An exposed leucine on a strand of the target, a DUF4426 domain-containing protein, offered a binder two things at once: a hydrophobic side chain to cover and a backbone to pair with. A 68-residue minibinder directed at this site was varied stepwise, each variant being made from the best design so far. All structures and effects on binding described here were computed, and are plausible estimates rather than measurements.

Target sequence: MLFLGGGFVKAQSADSLLVVDDIQFDVKEFHVDEPKHELVINLFAISYSKNPREYKMNTFSTQVLDQKKQSHFFSTIQMGNVLVKFEDKQNYLHYLLEEDKPVDIQVVIKDWKKTDKPVMIKLVFESSTEEGEFLEVPISLKK

Starting binder sequence: MNYKELQDAFDDIAEKTGKEIFILALDPEKEGDRPYFKLLVEIDGERVEVRVWEEDDEEKLAEKLGLN

This is the structural model for those sequences.
């Protein structure tokens, strides 16, 4: 994978590279924590915007799809030192992204059945250029 | 503190104290015309709610969190 002169991404064969609204999203890995019965998805985000930019994730619209086409809400989403828990009913996760600084995102889904297979995570966040407009970033989960 | 200063302060406080610190909620609000951030913070599993004003610095934030 190659970024030309620090500009926008060009074509590559890896499925994990996505750039939307100047943010690169990559799935690092995912697994089922068998003792806890939890699906754990680790991603990172990197902003290419020249100035710090606000990232406002719509948490309830951000969901994981399994092989049976069932959608799952998060149990927790952590981005840097921000931790949103489903039971706290926070619709948004706010984080300030700085240029070229990777930020870890971890999505945990509790009570995940070992026989279920996650196939996609849809990240949803507010556009930096159009207030109230949301962008959807479907990312395939492959092993 | 502005948003960037707030984010940096939490990183620094977590590093200096060695405590597990999470921002569970952040809401920009106003009292009259005076803006602040309303934060719900979890420190080693215990929750505290604080208001952080523009003039607050990292030392004041740590004090409000009970960490100094």
């Amino acid at each position: 994978m190659l970024f030309l002169g620090g500009g926008f991404v060009k074509a590559q064969s890896a499925d994990s590279l996505l750039v939307v609204d100047d943010i690169q999203f990559d799935v690092k890995e995912f697994h089922v924590d068998e003792p806890k019965h939890e699906l754990v998805i680790n991603l990172f985000a990197i902003s290419y915007s020249k100035n710090p930019r606000e990232y406002k994730m719509n948490t309830f619209s951000t969901q994981v799809l399994d092989q049976k086409k069932q959608s799952h809400f998060f149990s927790t989403i952590q981005m840097g030192n921000v931790l949103v828990k489903f039971e706290d009913k926070q619709n948004y996760l706010h984080y300030l992204l700085e240029e070229d600084k990777p930020v870890d995102i971890q999505v945990v889904i509790k009570d995940w059945k070992k026989t279920d297979k996650p196939v996609m995570i849809k990240l949803v966040f507010e556009s930096s250029t159009e207030e109230g407009e949301f962008l959807e970033v479907p990312i395939s989960l492959k092993k | 503190m502005n948003y960037k200063e707030l984010q940096d302060a939490f990183d620094d406080i977590a590093e200096k104290t060695g405590k597990e610190i999470f921002i569970l909620a952040l809401d920009p609000e106003k009292e009259g015309d005076r803006p602040y951030f309303k934060l719900l913070v979890e420190i080693d599993g215990e929750r505290v709610e604080v208001r952080v004003w523009e003039e607050d610095d990292e030392e004041k934030l740590a004090e409000k969190l009970g960490l100094n």

In the starting complex, the binder's first strand ran alongside target Asn81, Val82 and that leucine, Leu83. Its first helix lay against target Tyr95 and Leu96, while its second and third strands formed salt bridges with target Lys85 and Asp88.

## Phe10Gln + Ile23Trp

In this binder, Phe10Gln + Ile23Trp was predicted to reduce binding greatly. Ile23, on the first strand, had made backbone hydrogen bonds with target Asn81 and Leu83 and rested against Val82, whereas Phe10, on the first helix, only grazed Asn81. The variant could not be placed reliably. Tryptophan may have crowded the strand pairing, although the two substitutions were not separated.

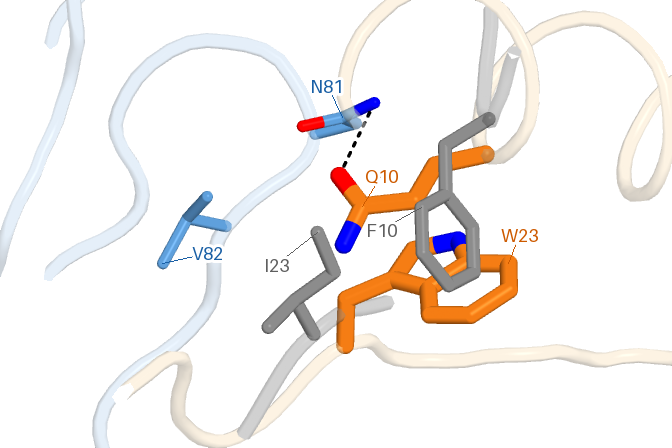
Ile23Trp and Phe10Gln near target Asn81 and Val82, with old side chains in gray, new ones in orange and target residues in blue. Dashes in these pictures mark polar contacts in a single prediction; a bond that most other predictions lack is treated as absent in the text.

## Asp8Asn + Glu42Met

Against the starting design, Asp8Asn + Glu42Met lost heavily on predicted affinity. Asp8, on the first helix, had sat near the like charge of target Glu98, and Glu42, on the second strand, had formed the salt bridge with target Lys85. No dependable complex emerged. Any relief of repulsion was perhaps outweighed by the loss of that bridge.

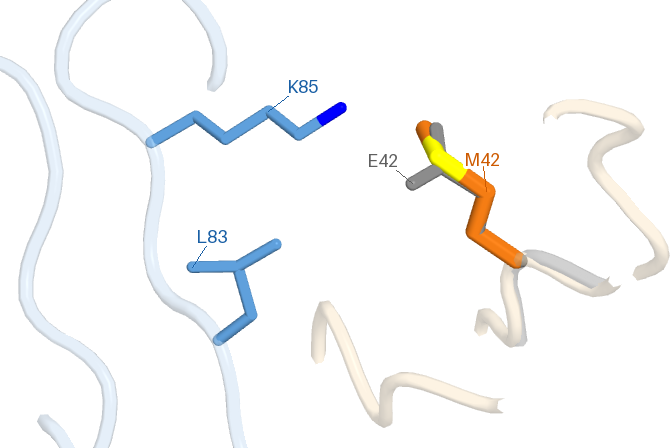
Glu42Met beside target Leu83 and Lys85, with the variant laid onto the earlier design's pose.

## Ile23Tyr + Arg34Lys

Ile23Tyr + Arg34Lys was flagged in the prediction as probably far looser than the starting design. Its position on the target was uncertain. Arg34, on the second strand, had made no lasting target contact, so suspicion fell on replacing the isoleucine that lay against target Val82.

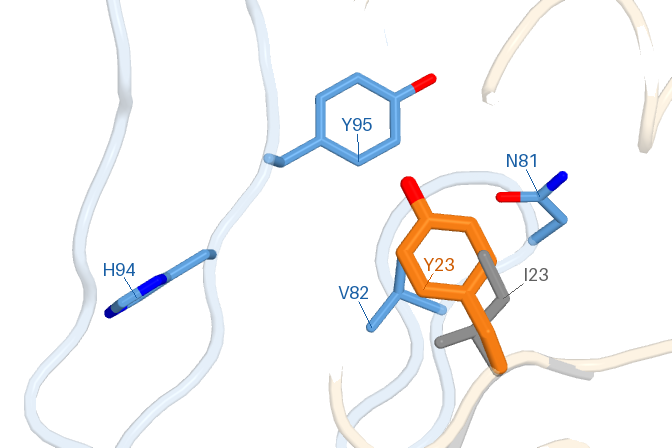
Ile23Tyr with target Asn81, Val82, His94 and Tyr95.

## Ile23Tyr

Summed up briefly, predicted binding with Ile23Tyr alone was far worse. This substitution was enough to leave the binder without a well-defined placement. As with tryptophan, a large aromatic ring probably fitted poorly where a compact, strand-favoring isoleucine had let the two backbones meet.

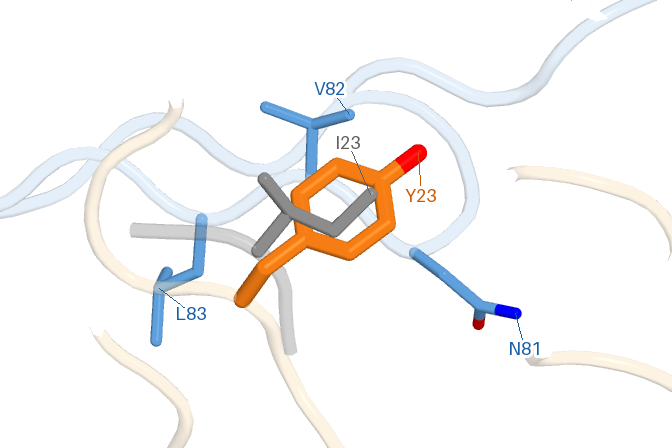
Ile23Tyr beside target Asn81, Val82 and Leu83.

## Asp11Gly

Under Asp11Gly, modelled binding to the target was worse. Asp11, on the first helix, had hydrogen-bonded to target Asn81, and the variant gave no trustworthy arrangement. Glycine has no side chain to make that bond and also tends to destabilize helices, so either effect could have contributed.

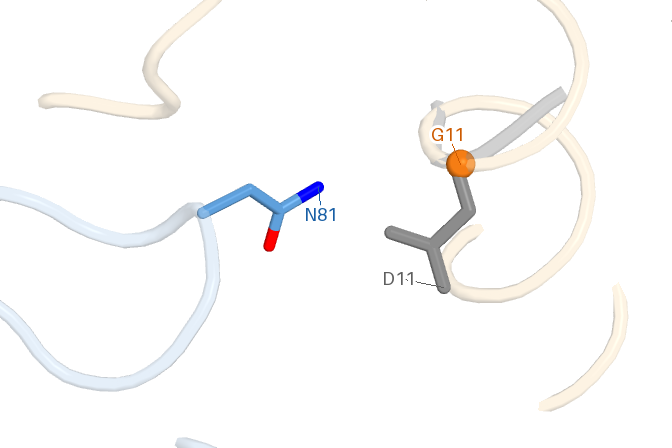
Asp11Gly next to target Asn81.

## Gln7Arg + Leu26Arg

According to the model, Gln7Arg + Leu26Arg probably lowered affinity sharply. Gln7, on the first helix, had lain against target Tyr95 and Leu96 and hydrogen-bonded to the Leu96 backbone; Leu26, on the first strand, had just brushed target His94. The binding mode became uncertain. Two long cationic side chains may have been hard to accommodate on this largely uncharged patch.

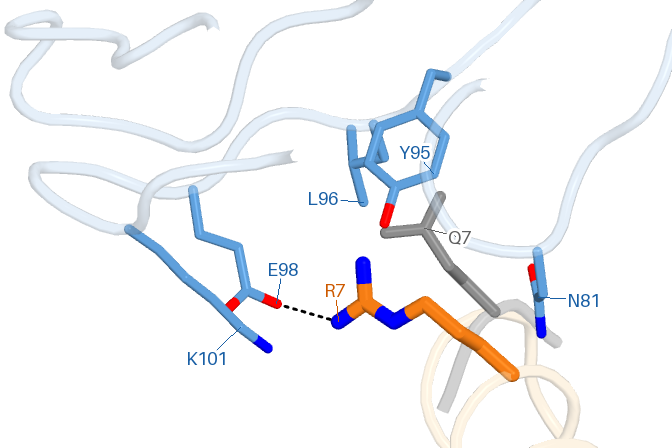
Gln7Arg among target Asn81, Tyr95, Leu96, Glu98 and Lys101.

## Gln7Tyr

In this binder, Gln7Tyr was expected to reduce binding. No convincing placement was found, so the new contacts were unknown. Tyrosine might in principle pack against target Tyr95 and Leu96, but its rigid ring probably could not reproduce the bond between the glutamine amide and the target backbone.

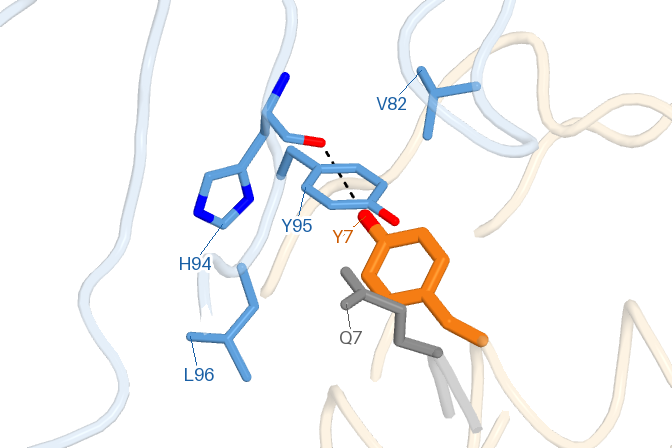
Gln7Tyr with target Val82, His94, Tyr95 and Leu96.

## Glu42Trp

Against the best design so far, still the starting sequence, Glu42Trp lost by a wide margin on computed affinity. It removed the charged partner of target Lys85, and the complex was no longer well defined. A large hydrophobic ring apparently could not stand in for the carboxylate.

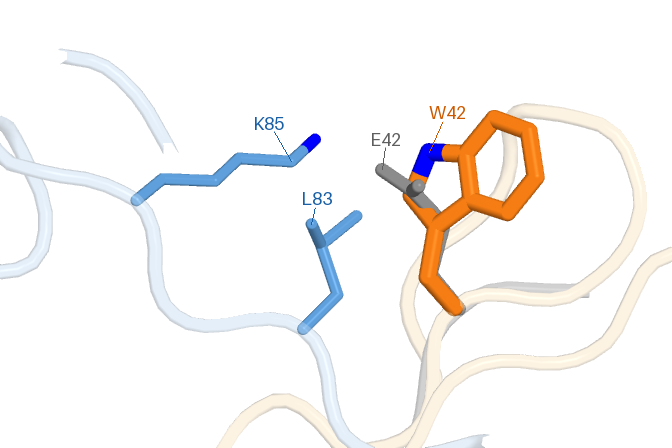
Glu42Trp near target Leu83 and Lys85, with the variant superimposed on the earlier design's pose.

## Tyr3Asn + Glu42Tyr

The prediction marked Tyr3Asn + Glu42Tyr as probably much looser than the starting design. Tyr3, early in the first helix, had touched target Glu54 and hydrogen-bonded to the Tyr95 backbone. The variant, which had no reliable orientation, both shrank this side chain and removed the charge facing target Lys85, so the loss could not be assigned to either change.

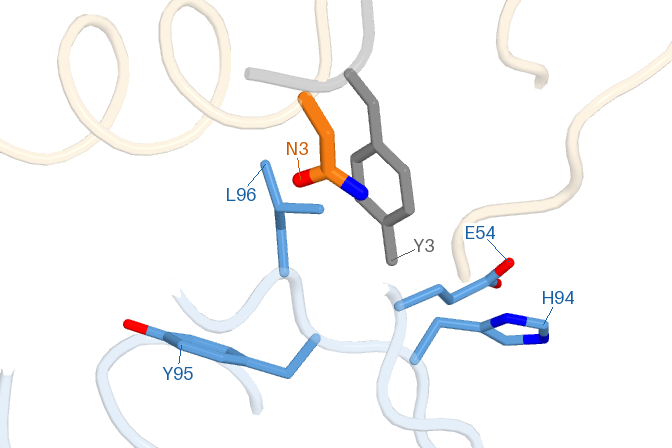
Tyr3Asn with target Glu54, His94, Tyr95 and Leu96.

## Glu42Ile

In short, Glu42Ile was far worse for predicted binding. Isoleucine suits a strand and is smaller than the aromatic replacements, yet the binder again could not be positioned with confidence. Every replacement of Glu42 had lacked its negative charge, which pointed to the salt bridge with target Lys85 as the likely common loss.

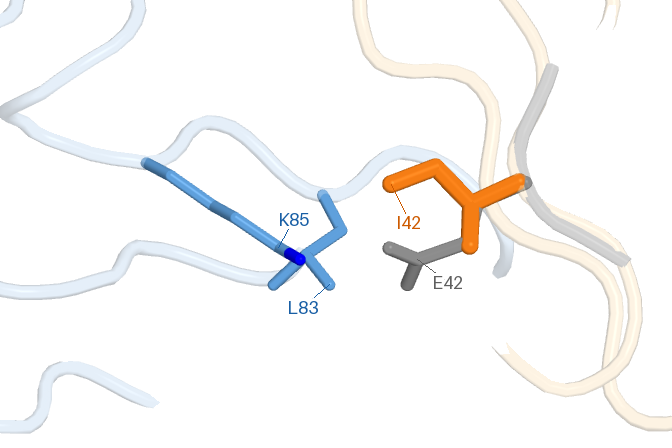
Glu42Ile beside target Leu83 and Lys85, with the variant overlaid on the earlier design's pose.

## Phe10Ile + Phe22Arg

With Phe10Ile + Phe22Arg, computed binding was much worse, and the starting design was again retained. Phe22, on the first strand, had covered target Gln78 and Leu83, while Phe10 had scarcely reached Asn81. No clear binding mode remained. Arginine plausibly made a poor cover for the target leucine, though a contribution from Phe10Ile could not be excluded.

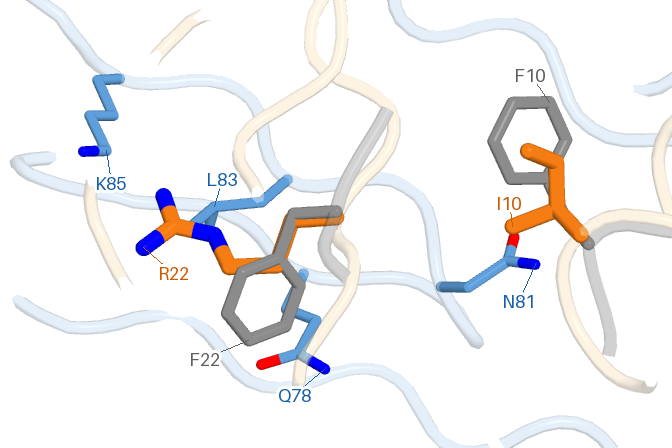
Phe22Arg and Phe10Ile with target Gln78, Asn81, Leu83 and Lys85, the variant laid onto the earlier design's pose.

## Tyr3Leu + Phe22Tyr

By the model's estimate, Tyr3Leu + Phe22Tyr probably raised affinity greatly, and it became the best design so far. Leu3 gave up the hydrogen bond to the target backbone but packed against Tyr95 and Leu96 as well as Glu54. Tyr22 stayed on target Leu83 and lost contact with Gln78, while binder Leu26 and Pro28 settled against target His94. Closer hydrophobic packing was a reasonable explanation, but this variant alone did not show which substitution mattered.

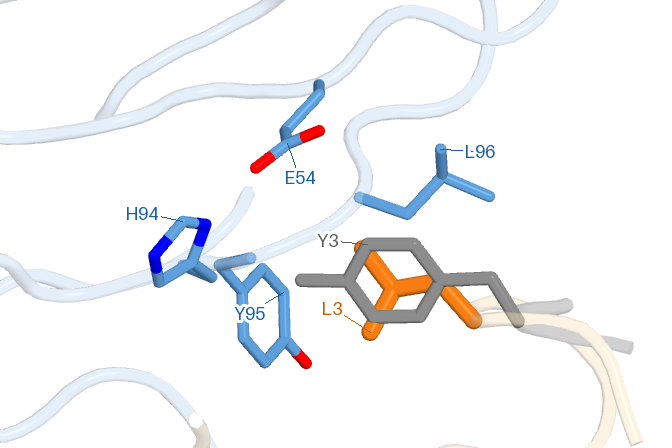
Tyr3Leu among target Glu54, His94, Tyr95 and Leu96.

## Gly18Lys + Tyr22Phe

In the new binder, Gly18Lys + Tyr22Phe did not appreciably alter predicted binding and was not carried forward. Position 18, in a loop, made no steady target contact with either residue, and Phe22 lay on target Leu83 as tyrosine had. The hydroxyl therefore seemed dispensable, suggesting that Tyr3Leu had supplied the preceding gain, provided that Gly18Lys was itself neutral.

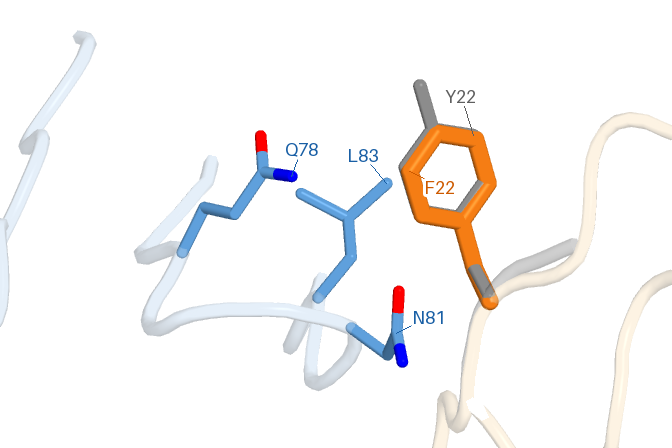
Tyr22Phe beside target Gln78, Asn81 and Leu83.

## Tyr22Arg

Against the best design so far, Tyr22Arg lost badly on predicted affinity. The ring that had covered target Leu83 was gone, and the variant had no secure placement. Arginine was here tested alone, which strengthened the inference that a flexible, charged side chain was ill suited to this hydrophobic contact.

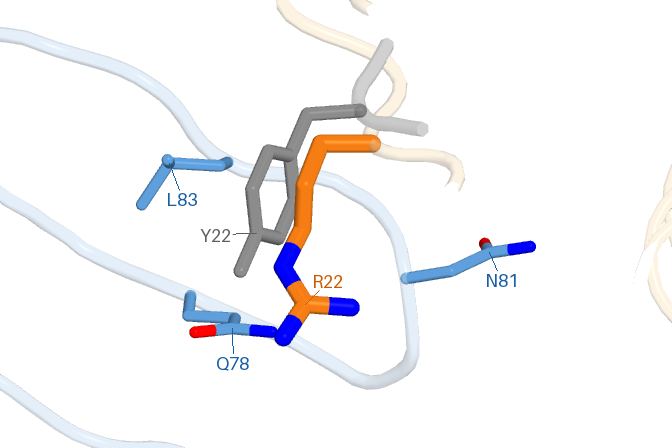
Tyr22Arg with target Gln78, Asn81 and Leu83.

## Pro28Arg

Pro28Arg registered in the model as probably tighter than the best design so far, and replaced it. At the far end of the first strand, proline's contact with target His94 gave way to a salt bridge between Arg28 and target Glu54. Binder Leu3 lost its contact with target Tyr95, and binder Asp11 now bonded to Asn81 through its backbone. The new charge pair presumably outweighed the packing that was lost.

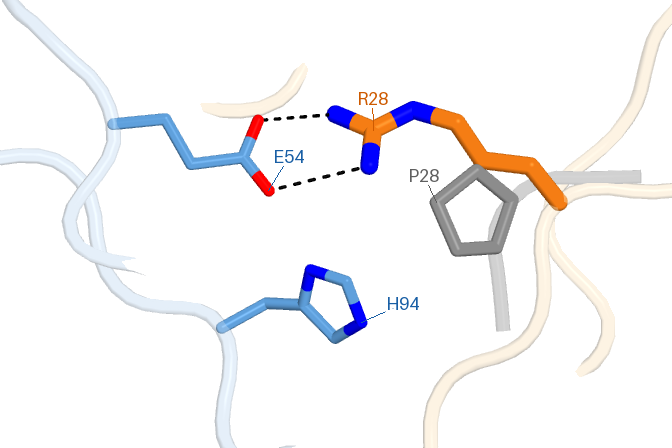
Pro28Arg near target Glu54 and His94.

## Leu3Arg + Asp27Glu

Put simply, the predicted outcome of Leu3Arg + Asp27Glu was far worse. The binder moved to a different pose. Leu3 had rested on target Glu54 and Leu96, whereas Arg3 contacted Phe73, Ser75, Phe86 and Lys110 and formed a salt bridge with Asp111. On the first strand, Asp27 had only skimmed target Gln90, while Glu27 hydrogen-bonded to Asn58 and Tyr92. These new contacts apparently did not compensate for leaving the original arrangement, and neither substitution was tested alone.

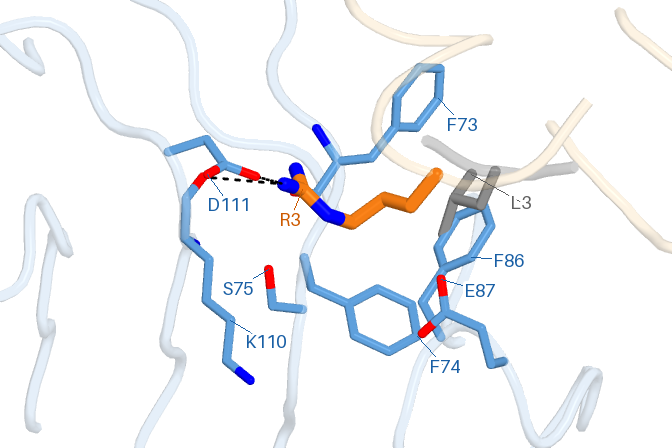
Leu3Arg with target Phe73, Ser75, Phe86, Lys110 and Asp111, the old binder laid onto the new pose.

## Tyr22Gln

Under Tyr22Gln, predicted binding was far worse. Gln22 still touched target Leu83 and added a hydrogen bond to Gln78, while binder Asp11 returned to a side-chain bond with Asn81. These contacts did not explain so large a loss. Possibly the broad face of an aromatic ring shielded the leucine better than a polar amide could.

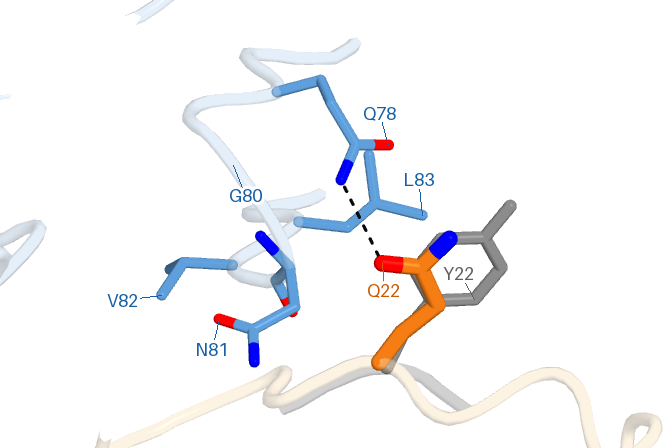
Tyr22Gln among target Gln78, Gly80, Asn81, Val82 and Leu83.

## Arg34Lys

According to the model, Arg34Lys probably left affinity about unchanged, and it was not kept. Neither side chain engaged the target consistently, and the positive charge was conserved. The bond from binder Asp11 to target Asn81 again switched from backbone to side chain, suggesting that this detail mattered little.

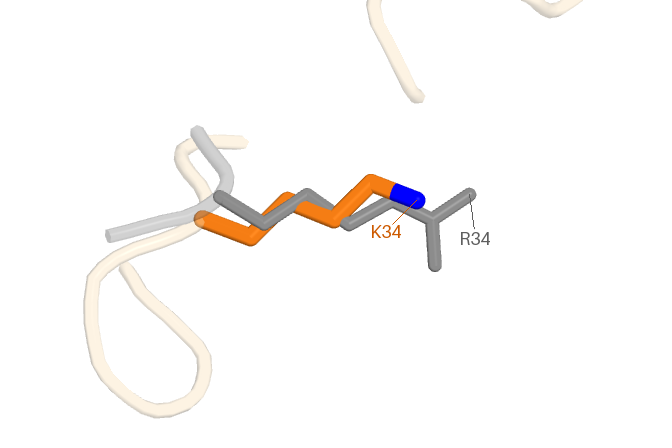
Arg34Lys, with no target residue close enough to be drawn.

## The final design and the preferences of the site

The best design overall carried Tyr3Leu + Phe22Tyr + Pro28Arg. It was predicted to bind far better than the starting design, with a confidently modelled interface.

Final binder sequence: MNLKELQDAFDDIAEKTGKEIYILALDREKEGDRPYFKLLVEIDGERVEVRVWEEDDEEKLAEKLGLN

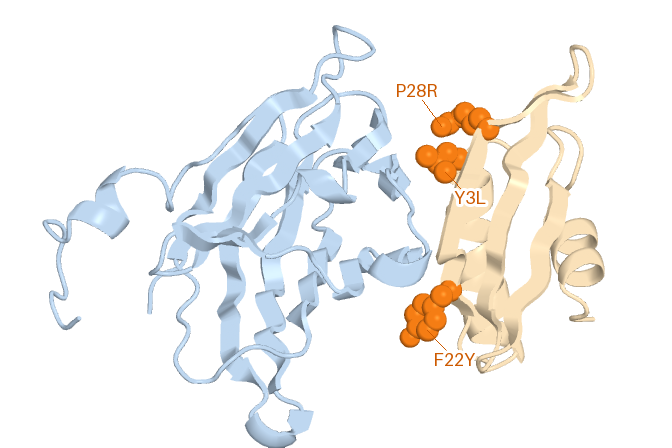
The whole final complex, with the target in pale blue, the binder in pale orange and the side chains that differ from the start as orange spheres.

The predictions favored a binder strand paired with the target backbone at Asn81 and Leu83, with isoleucine at position 23 against target Val82 and an aromatic ring, phenylalanine or tyrosine, at position 22 covering Leu83 alongside binder Leu24. On the first helix, they favored leucine at position 3 against target Leu96, glutamine at position 7 to reach that residue's backbone, and aspartate over glycine at position 11 beside Asn81. Complementary charges flanked this core, with binder Glu42 facing target Lys85 and binder Arg28 facing target Glu54. Salt bridges from binder Lys4 to Glu98 and from binder Arg47 to Asp88 were also present, but were never varied.

The predictions disfavored bulky aromatics at position 23, arginine or glutamine at position 22, and uncharged replacements of Glu42. Tyrosine at position 7 also fared poorly, as did arginine there and asparagine or arginine at position 3, although these last were seen only alongside other substitutions. In the models, this target was best served by an unobstructed strand pairing, hydrophobic cover for its exposed leucines and opposite charges at the rim.